Researcher: The target is a DUF6434 domain-containing protein from Hyphomicrobiales, with the sequence: MNAFDWHADPISWATPITKSYRNTQNVRRYFTRECGDTFRFDRSFMAWLKDGREKTMRDAADEWIRRQAEKRKA

The starting antibody Fv, numbered sequentially along each chain, is: VH: QVQLQQSGAELMKPGASVKISCKATGYTFTRDFMEWVKQRPGHGLEWIGEINPYSGKANYNEKFKGKATFTADTSSNTAYMQLSSLTSEDSAVYYCARLDSYEPGGKFYWGQGTSVTVSS VL: DIKMTQSPSSMYASLGERVTITCKASQDIVIFLSWFQQKPGKSPKTLIYRTSNLADGVPSRFSGSGSGQDYSLTISSLEYEDMGIYYCLQTFSKPWTFGSGTKLEIK

Predicted complex (target, then binder):
């Protein structure tokens, strides 16, 4: 399997989050598209995203949205 | 242009198995999940599950576990759903669908449907 | 499973009328709701995803809104081509579940 280029390769829902993941402008554009302009690479979210458990970029976008919805309830 | 071309109608006997194909063109097959949906008259639409063509990993609606099995062949850009131990309850139109997440304002793309008829 | 209650089950409307179709989820689905249109003998066509995002190629007279458990699809000015059955789909929690559909007829 060729290494995914987080700087240049298209990111979609099916894209696995692997050990090569990096917070690039390409990744920021993906999250902004999926989550809106309020998306931030915050410390808590990034710790979850990089925790080594199997997940895709769809899982990551959905988790951010869930976290923002929970904050509004508090 | 994105197209999902499904295999043709199937007339099956109870107890048999059937494999429906969904050939994808016009996008990078491994970038989006492939969804499978069942439609029977009077029962609306039911989500059967999905497969990630990049990893080969599938997620199934519990109702269809043991009934449906998904595979994907990245060399032919074709997704497959196998239905086992067919009964009259499996008579339906089955769709594959790609939920495009790649571009803002993305268009969800549906196959044309595959009619499966199970008769004694 | 999350139950999607779609209303009305059928309706008649005139050309040019404003039409609203609703879906209520049995629990908070945040914004994870899509709308589809299906014409007789055809496969479904995606109209809206994530509550309010219009799918490419869908006329601007379609719009979606909602949050939490309550969601709406609105057609601002009904056209003949809008006849068909409309379905909502929640994608918040698996299994993903559809509403039962709304048959829209034009008189």

Modeller: All structures and binding effects discussed here are computed, not measured.

Researcher: What happens with heavy R31→D/L99→F/P104→I?

Modeller: The modelled interface deteriorates. In the parent sequence, heavy R31 lies against target S12 and uses its backbone to hydrogen-bond with S12 and A14. Heavy L99 rests on target W13, while P104 makes no lasting contact. The new design cannot be placed reliably, so the cause is unclear.

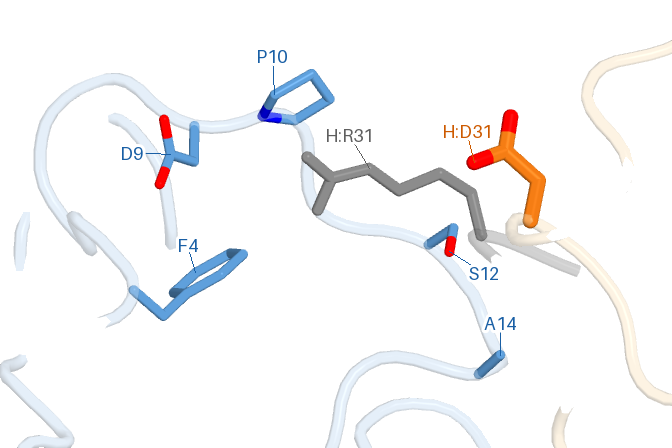
Heavy R31→D near target P10, S12 and A14, with the old side chain gray, the new one orange and target residues blue. Only one of the repeated predictions is pictured each time, with dashes for its possible hydrogen bonds; a bond that most other predictions lack is treated as absent in the text.

Researcher: How about heavy E50→D with light I31→L/F32→L?

Modeller: These swaps are expected to hurt. Heavy E50 forms a salt bridge with target R58, light F32 covers target D62 and I65, and light I31 grazes I65. Aspartate has less reach and leucine lacks a flat ring, but the new binding geometry is too uncertain to confirm either explanation.

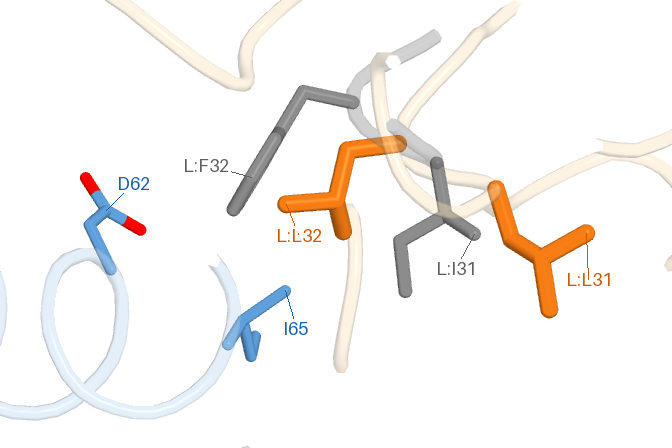
Light I31→L/F32→L beside target D62 and I65.

Researcher: And heavy N52→I/Y54→F with light R50→M?

Modeller: The interface deteriorates in the model, with no dependable placement. In the parent sequence, heavy N52 and light R50 hydrogen-bond to the backbones of target A14 and E34 respectively, and R50 also pairs with E34's charge. Nonpolar side chains cannot supply those bonds. Heavy Y54, on target P16, loses only its hydroxyl.

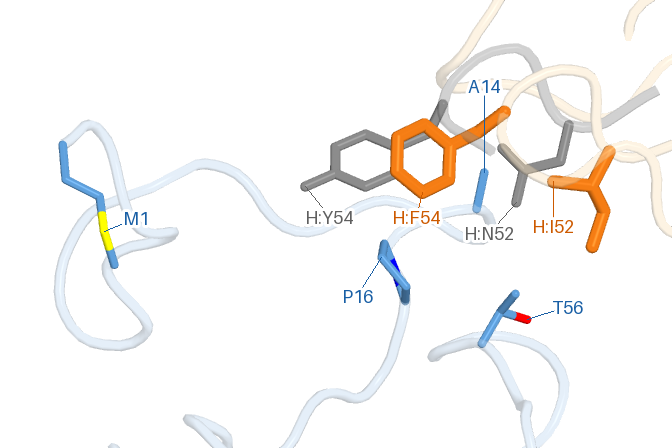
Heavy N52→I/Y54→F near target A14, P16 and T56.

Researcher: What does heavy T30→E/D100→S do?

Modeller: It is expected to help, and this design becomes the parent sequence. Heavy position 30 skims target A14 before and after. Heavy S100 brushes target W13, where the aspartate had no stable contact. Such faint contacts do not explain the gain.

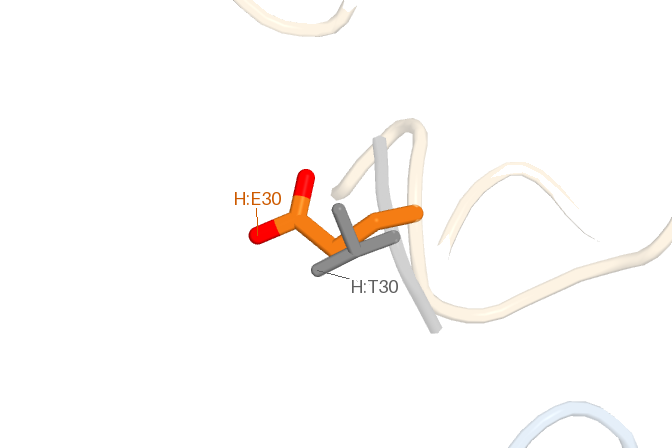
Heavy T30→E, with no target residue near enough to draw.

Researcher: What about heavy E103→R/K107→A with light F92→L?

Modeller: The modelled interface improves greatly, and all three swaps enter the parent sequence. Heavy R103 just reaches target R33, and position 107 stays out of contact. Light F92 lay against target R66 and hydrogen-bonded to it through the backbone; leucine does neither. However, light V30 now meets R66, and light R50 meets target I65. The light chain may settle better against this helix, though no single swap can take the credit.

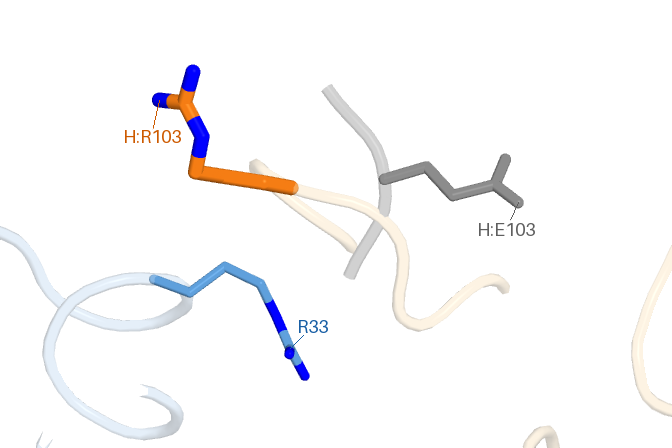
Heavy E103→R near target R33, with the old binder laid onto the new pose.

Researcher: How does heavy E50→N with light R50→K fare?

Modeller: It is expected to hurt badly. Neutral heavy N50 loses the salt bridge to target R58, and heavy F33 also loses contact with that arginine. Light K50 only skims target E34 and I65, without R50's hydrogen bond to the E34 backbone. Lysine preserves the charge, but apparently cannot stand in for arginine's broad, bond-donating tip.

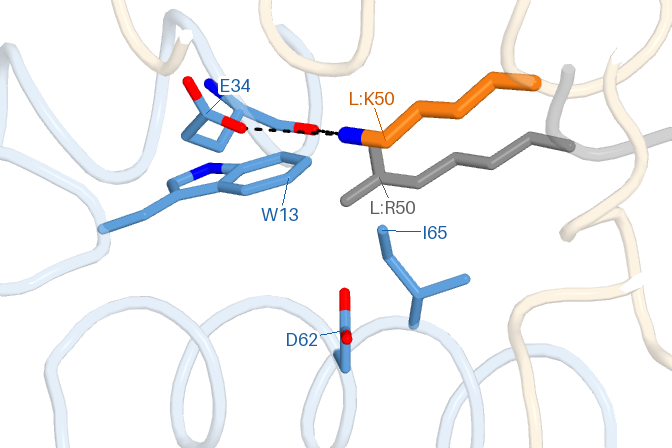
Light R50→K among target W13, E34, D62 and I65.

Researcher: Take heavy E35→R/Y54→W/G106→R.

Modeller: The modelled interface deteriorates sharply, and no trustworthy arrangement emerges. Heavy E35 makes a salt bridge to target R58 in the parent sequence, so arginine there could turn attraction into repulsion. The other swaps add bulk where heavy Y54 meets target P16 and heavy G106 grazes target W13.

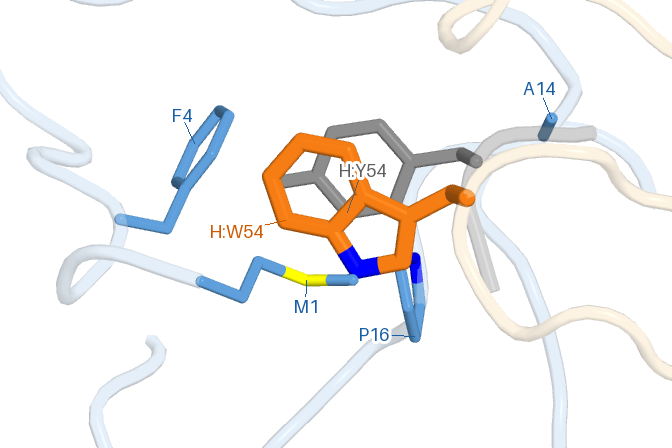
Heavy Y54→W near target F4, A14 and P16.

Researcher: What comes of heavy R31→M/Y54→F with light R50→T?

Modeller: The combination is expected to hurt. Heavy M31 keeps the contacts with target P10 and S12 but loses the backbone bond to A14. Heavy F54 retains target P16 and adds A14. Short light T50 reaches neither target E34 nor I65. Heavy Y102 gains a hydrogen bond to target D62 and contact with I65, which seemingly cannot offset the losses.

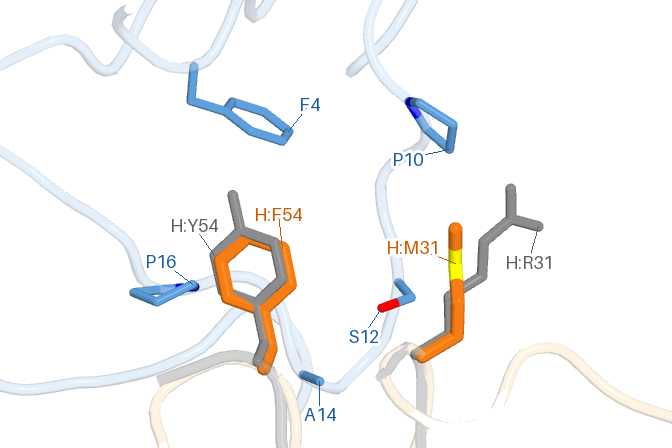
Heavy R31→M/Y54→F beside target P10, S12, A14 and P16.

Researcher: And heavy R31→V/L99→I with light F32→Y?

Modeller: Here the modelled interface deteriorates severely. The swaps affect heavy R31 along target P10, S12 and A14, heavy L99 on W13, and light F32 on D62 and I65. Valine and isoleucine branch close to the backbone, and tyrosine adds a hydroxyl. Any might disturb the fit, but the complex is too ill-defined to tell.

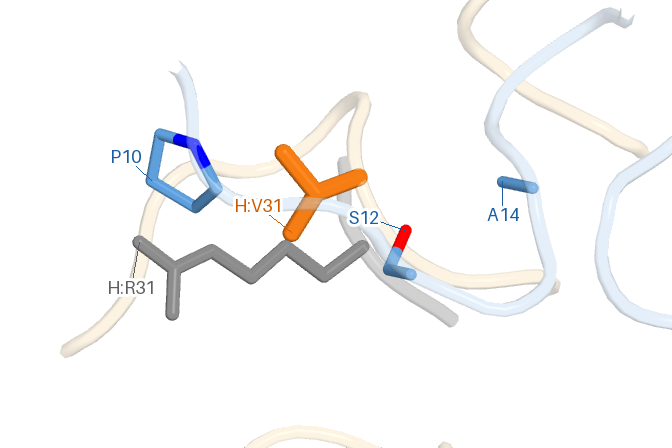
Heavy R31→V near target P10, S12 and A14.

Researcher: What about heavy E30→K with light I31→L/F32→L?

Modeller: That is expected to hurt a great deal. Heavy position 30 still just touches target A14. Light I31 and F32 both lay against target I65, with F32 also on D62, and neither leucine holds a contact. Light V30 loses target R66, and light R50 loses I65. This helix seems to need a particular shape as well as hydrophobicity.

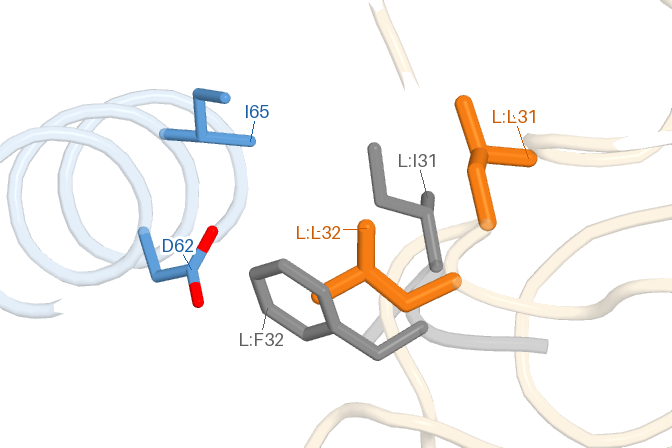
Light I31→L/F32→L facing target D62 and I65.

Researcher: How does heavy F33→P/S100→F with light R50→K turn out?

Modeller: The modelled interface deteriorates drastically, leaving the binder's position unresolved. Heavy F33 spans target W13, A14 and R58, a surface proline is probably too small to cover. Heavy S100, which brushes W13, becomes much bulkier, and the arginine that bonds to target E34 is again replaced.

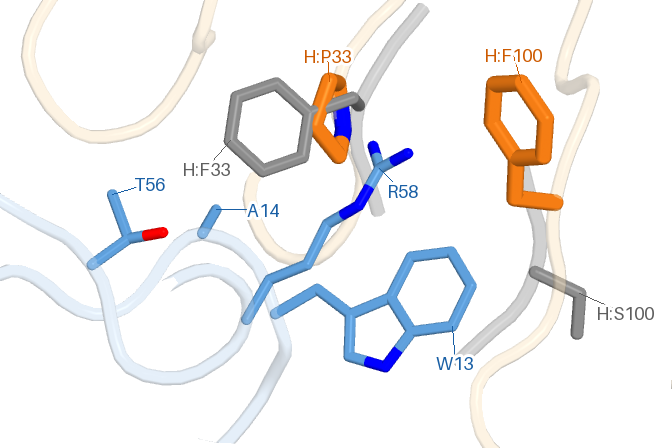
Heavy F33→P/S100→F around target W13, A14 and R58.

Researcher: Consider heavy S101→V/G105→I.

Modeller: The pair is expected to hurt. Heavy S101 sits against target W13, whereas valine only grazes it. Heavy I105 loses even the glycine's faint contact with W13. The added hydrophobic bulk does not seem to fit against this tryptophan.

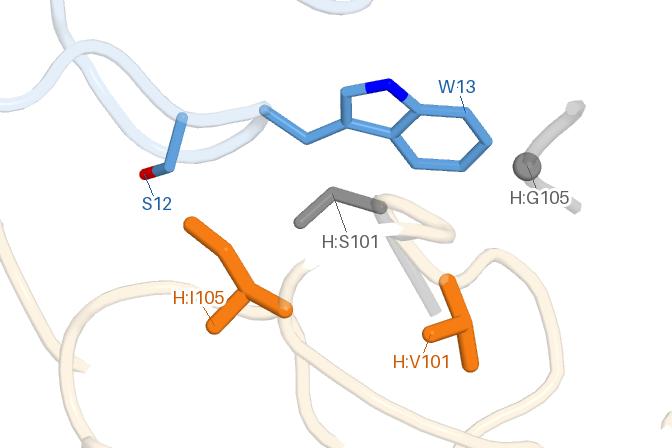
Heavy S101→V/G105→I near target S12 and W13.

Researcher: What does light V30→E/K94→H give?

Modeller: The modelled interface deteriorates. Light E30 touches target R66 as valine did, but forms no salt bridge. Light H94 relieves the like-charge pairing with target R58 and only skims it. Heavy Y102 picks up target E34, and light F32 picks up R66. These contacts leave the decline unexplained.

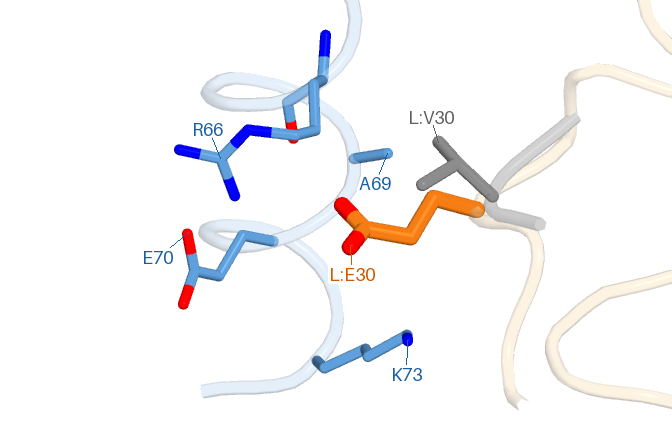
Light V30→E near target R66, A69, E70 and K73.

Researcher: And heavy F33→R/G105→E?

Modeller: Those swaps are expected to hurt severely, and the model finds no convincing way to dock the design. Heavy F33's ring, against target W13, A14 and R58, gives way to a positive side chain that may repel R58. Heavy G105, at the edge of W13, also becomes charged.

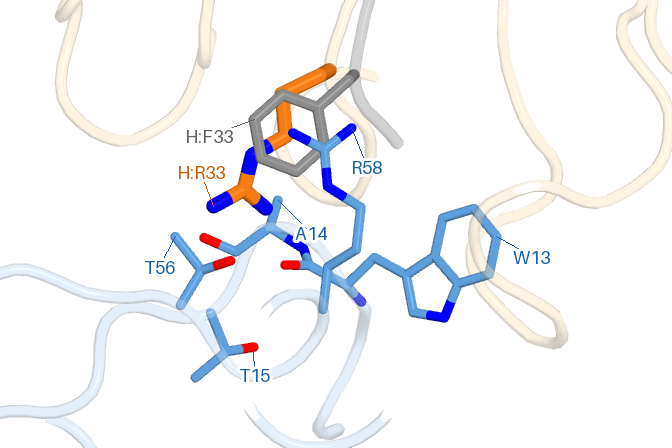
Heavy F33→R near target W13, A14 and R58, with the variant laid onto the earlier design's pose.

Researcher: What happens with heavy R31→D/S100→V and light W96→Y?

Modeller: The interface deteriorates in the prediction. Heavy D31 loses target P10 and the hydrogen bond to S12, while its backbone bonds to W13 and A14. Heavy position 100 shifts its faint contact from W13 to target R58. Light Y96 merely brushes R58, which tryptophan lay against. Heavy D32 and R103 gain W13, but heavy F33 loses A14. The fit appears rearranged, with no clear culprit.

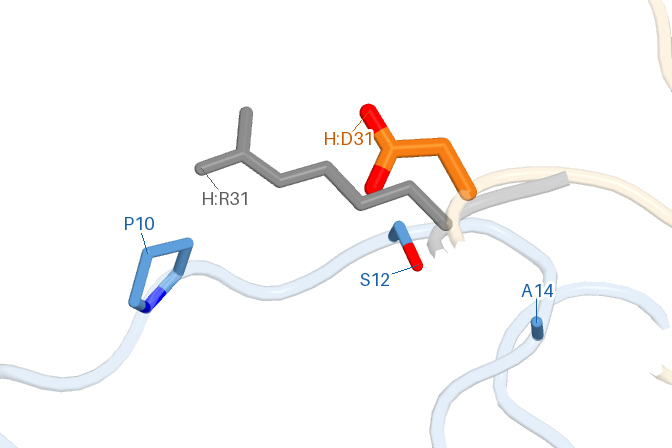
Heavy R31→D beside target P10, S12 and A14.

Researcher: How about heavy E30→T/L99→Q/G105→V?

Modeller: This design is expected to help and becomes the parent sequence. The restored heavy T30 skims target S12 and A14, and heavy Q99 keeps leucine's contact with W13. Heavy V105 now rests on target E34, and heavy Y102 reaches target R33. Heavy R31 loses P10, light R50 loses I65 and light W96 loses R58. The new hold on R33 and E34 may outweigh that, although the swaps are not tested separately.

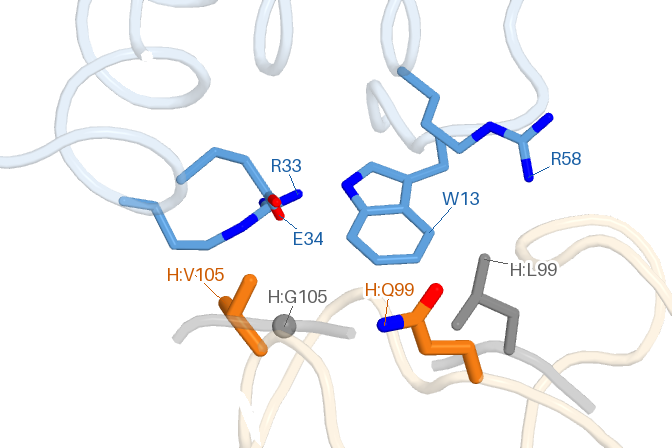
Heavy L99→Q/G105→V among target W13, R33, E34 and R58.

Researcher: What about heavy R31→N/E50→W/Y54→W?

Modeller: The modelled interface deteriorates steeply, with no credible bound arrangement. Tryptophan at heavy 50 cannot make the salt bridge to target R58 and may crowd it. Heavy R31, along target S12 and A14, and heavy Y54, on A14 and P16, change too, so the blame may be shared.

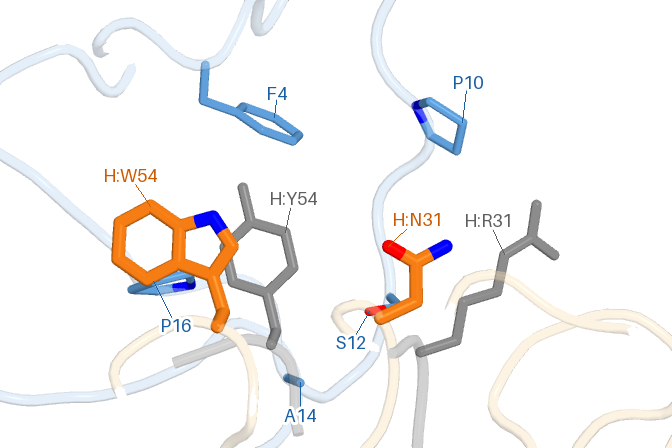
Heavy R31→N/Y54→W near target S12, A14 and P16.

Researcher: And heavy R31→E/K57→R with light F32→L?

Modeller: They are expected to hurt considerably. Heavy E31 keeps the contacts with target S12 and A14, and heavy R57 keeps the salt bridge to target E54. Light L32, however, only grazes target D62 and leaves I65, which light I31 also loses. That points to the missing ring, though the charge reversal at heavy 31 could contribute.

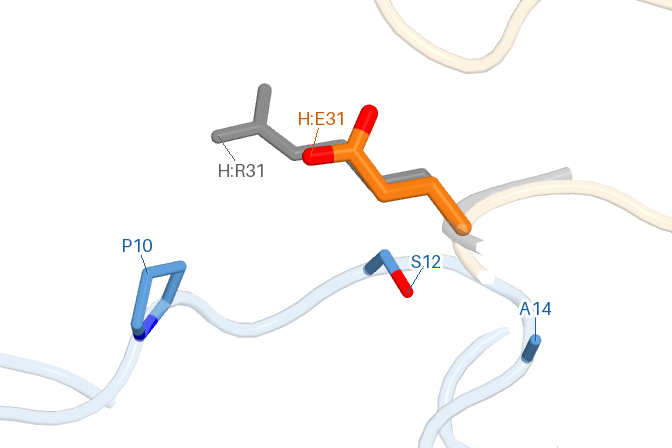
Heavy R31→E near target P10, S12 and A14.

Researcher: Which design comes out best, and what does this target want?

Modeller: The best carries heavy L99→Q/D100→S/E103→R/G105→V/K107→A and light F92→L. Its interface is confidently modelled and far better than the starting one. Its sequence is: VH: QVQLQQSGAELMKPGASVKISCKATGYTFTRDFMEWVKQRPGHGLEWIGEINPYSGKANYNEKFKGKATFTADTSSNTAYMQLSSLTSEDSAVYYCARQSSYRPVGAFYWGQGTSVTVSS VL: DIKMTQSPSSMYASLGERVTITCKASQDIVIFLSWFQQKPGKSPKTLIYRTSNLADGVPSRFSGSGSGQDYSLTISSLEYEDMGIYYCLQTLSKPWTFGSGTKLEIK

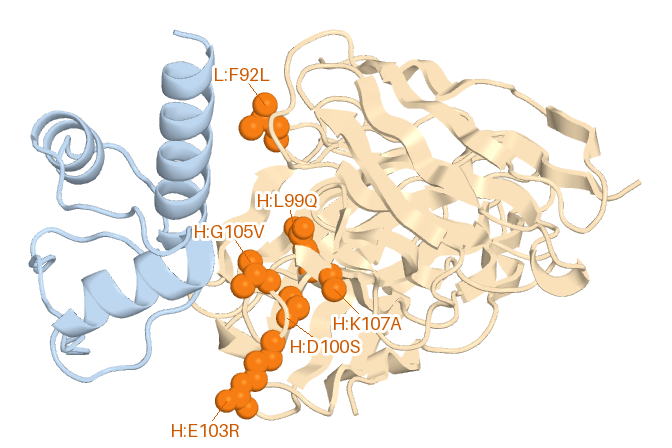
The whole final complex, with the target pale blue, the binder pale orange and side chains that differ from the start as orange spheres.

Modeller: The predictions favor surrounding target R58 with acids at heavy 35 and 50 and a phenylalanine at heavy 33, which also meets W13. Along the target loop from S12 to P16, they favor heavy R31 with its backbone bonds, N52 bonding to A14, Y54 against P16, and Q99 and a small S101 against W13. Heavy K57 and light D28 supply opposite charges for target E54 and K73.

On the target helix from D62 to R66, the preferred shapes are light V30, I31 and especially the F32 ring. Target R33 and E34 are served by heavy Y102 and V105 and by light R50's hydrogen bond.

The predictions argue against removing the acids near target R58, losing the ring at heavy 33 or light 32, or replacing light R50, even with lysine. Because the swaps come in groups, each preference remains an inference. The gains come from changing heavy CDR3, together with heavy 30 or light 92, while keeping those anchors.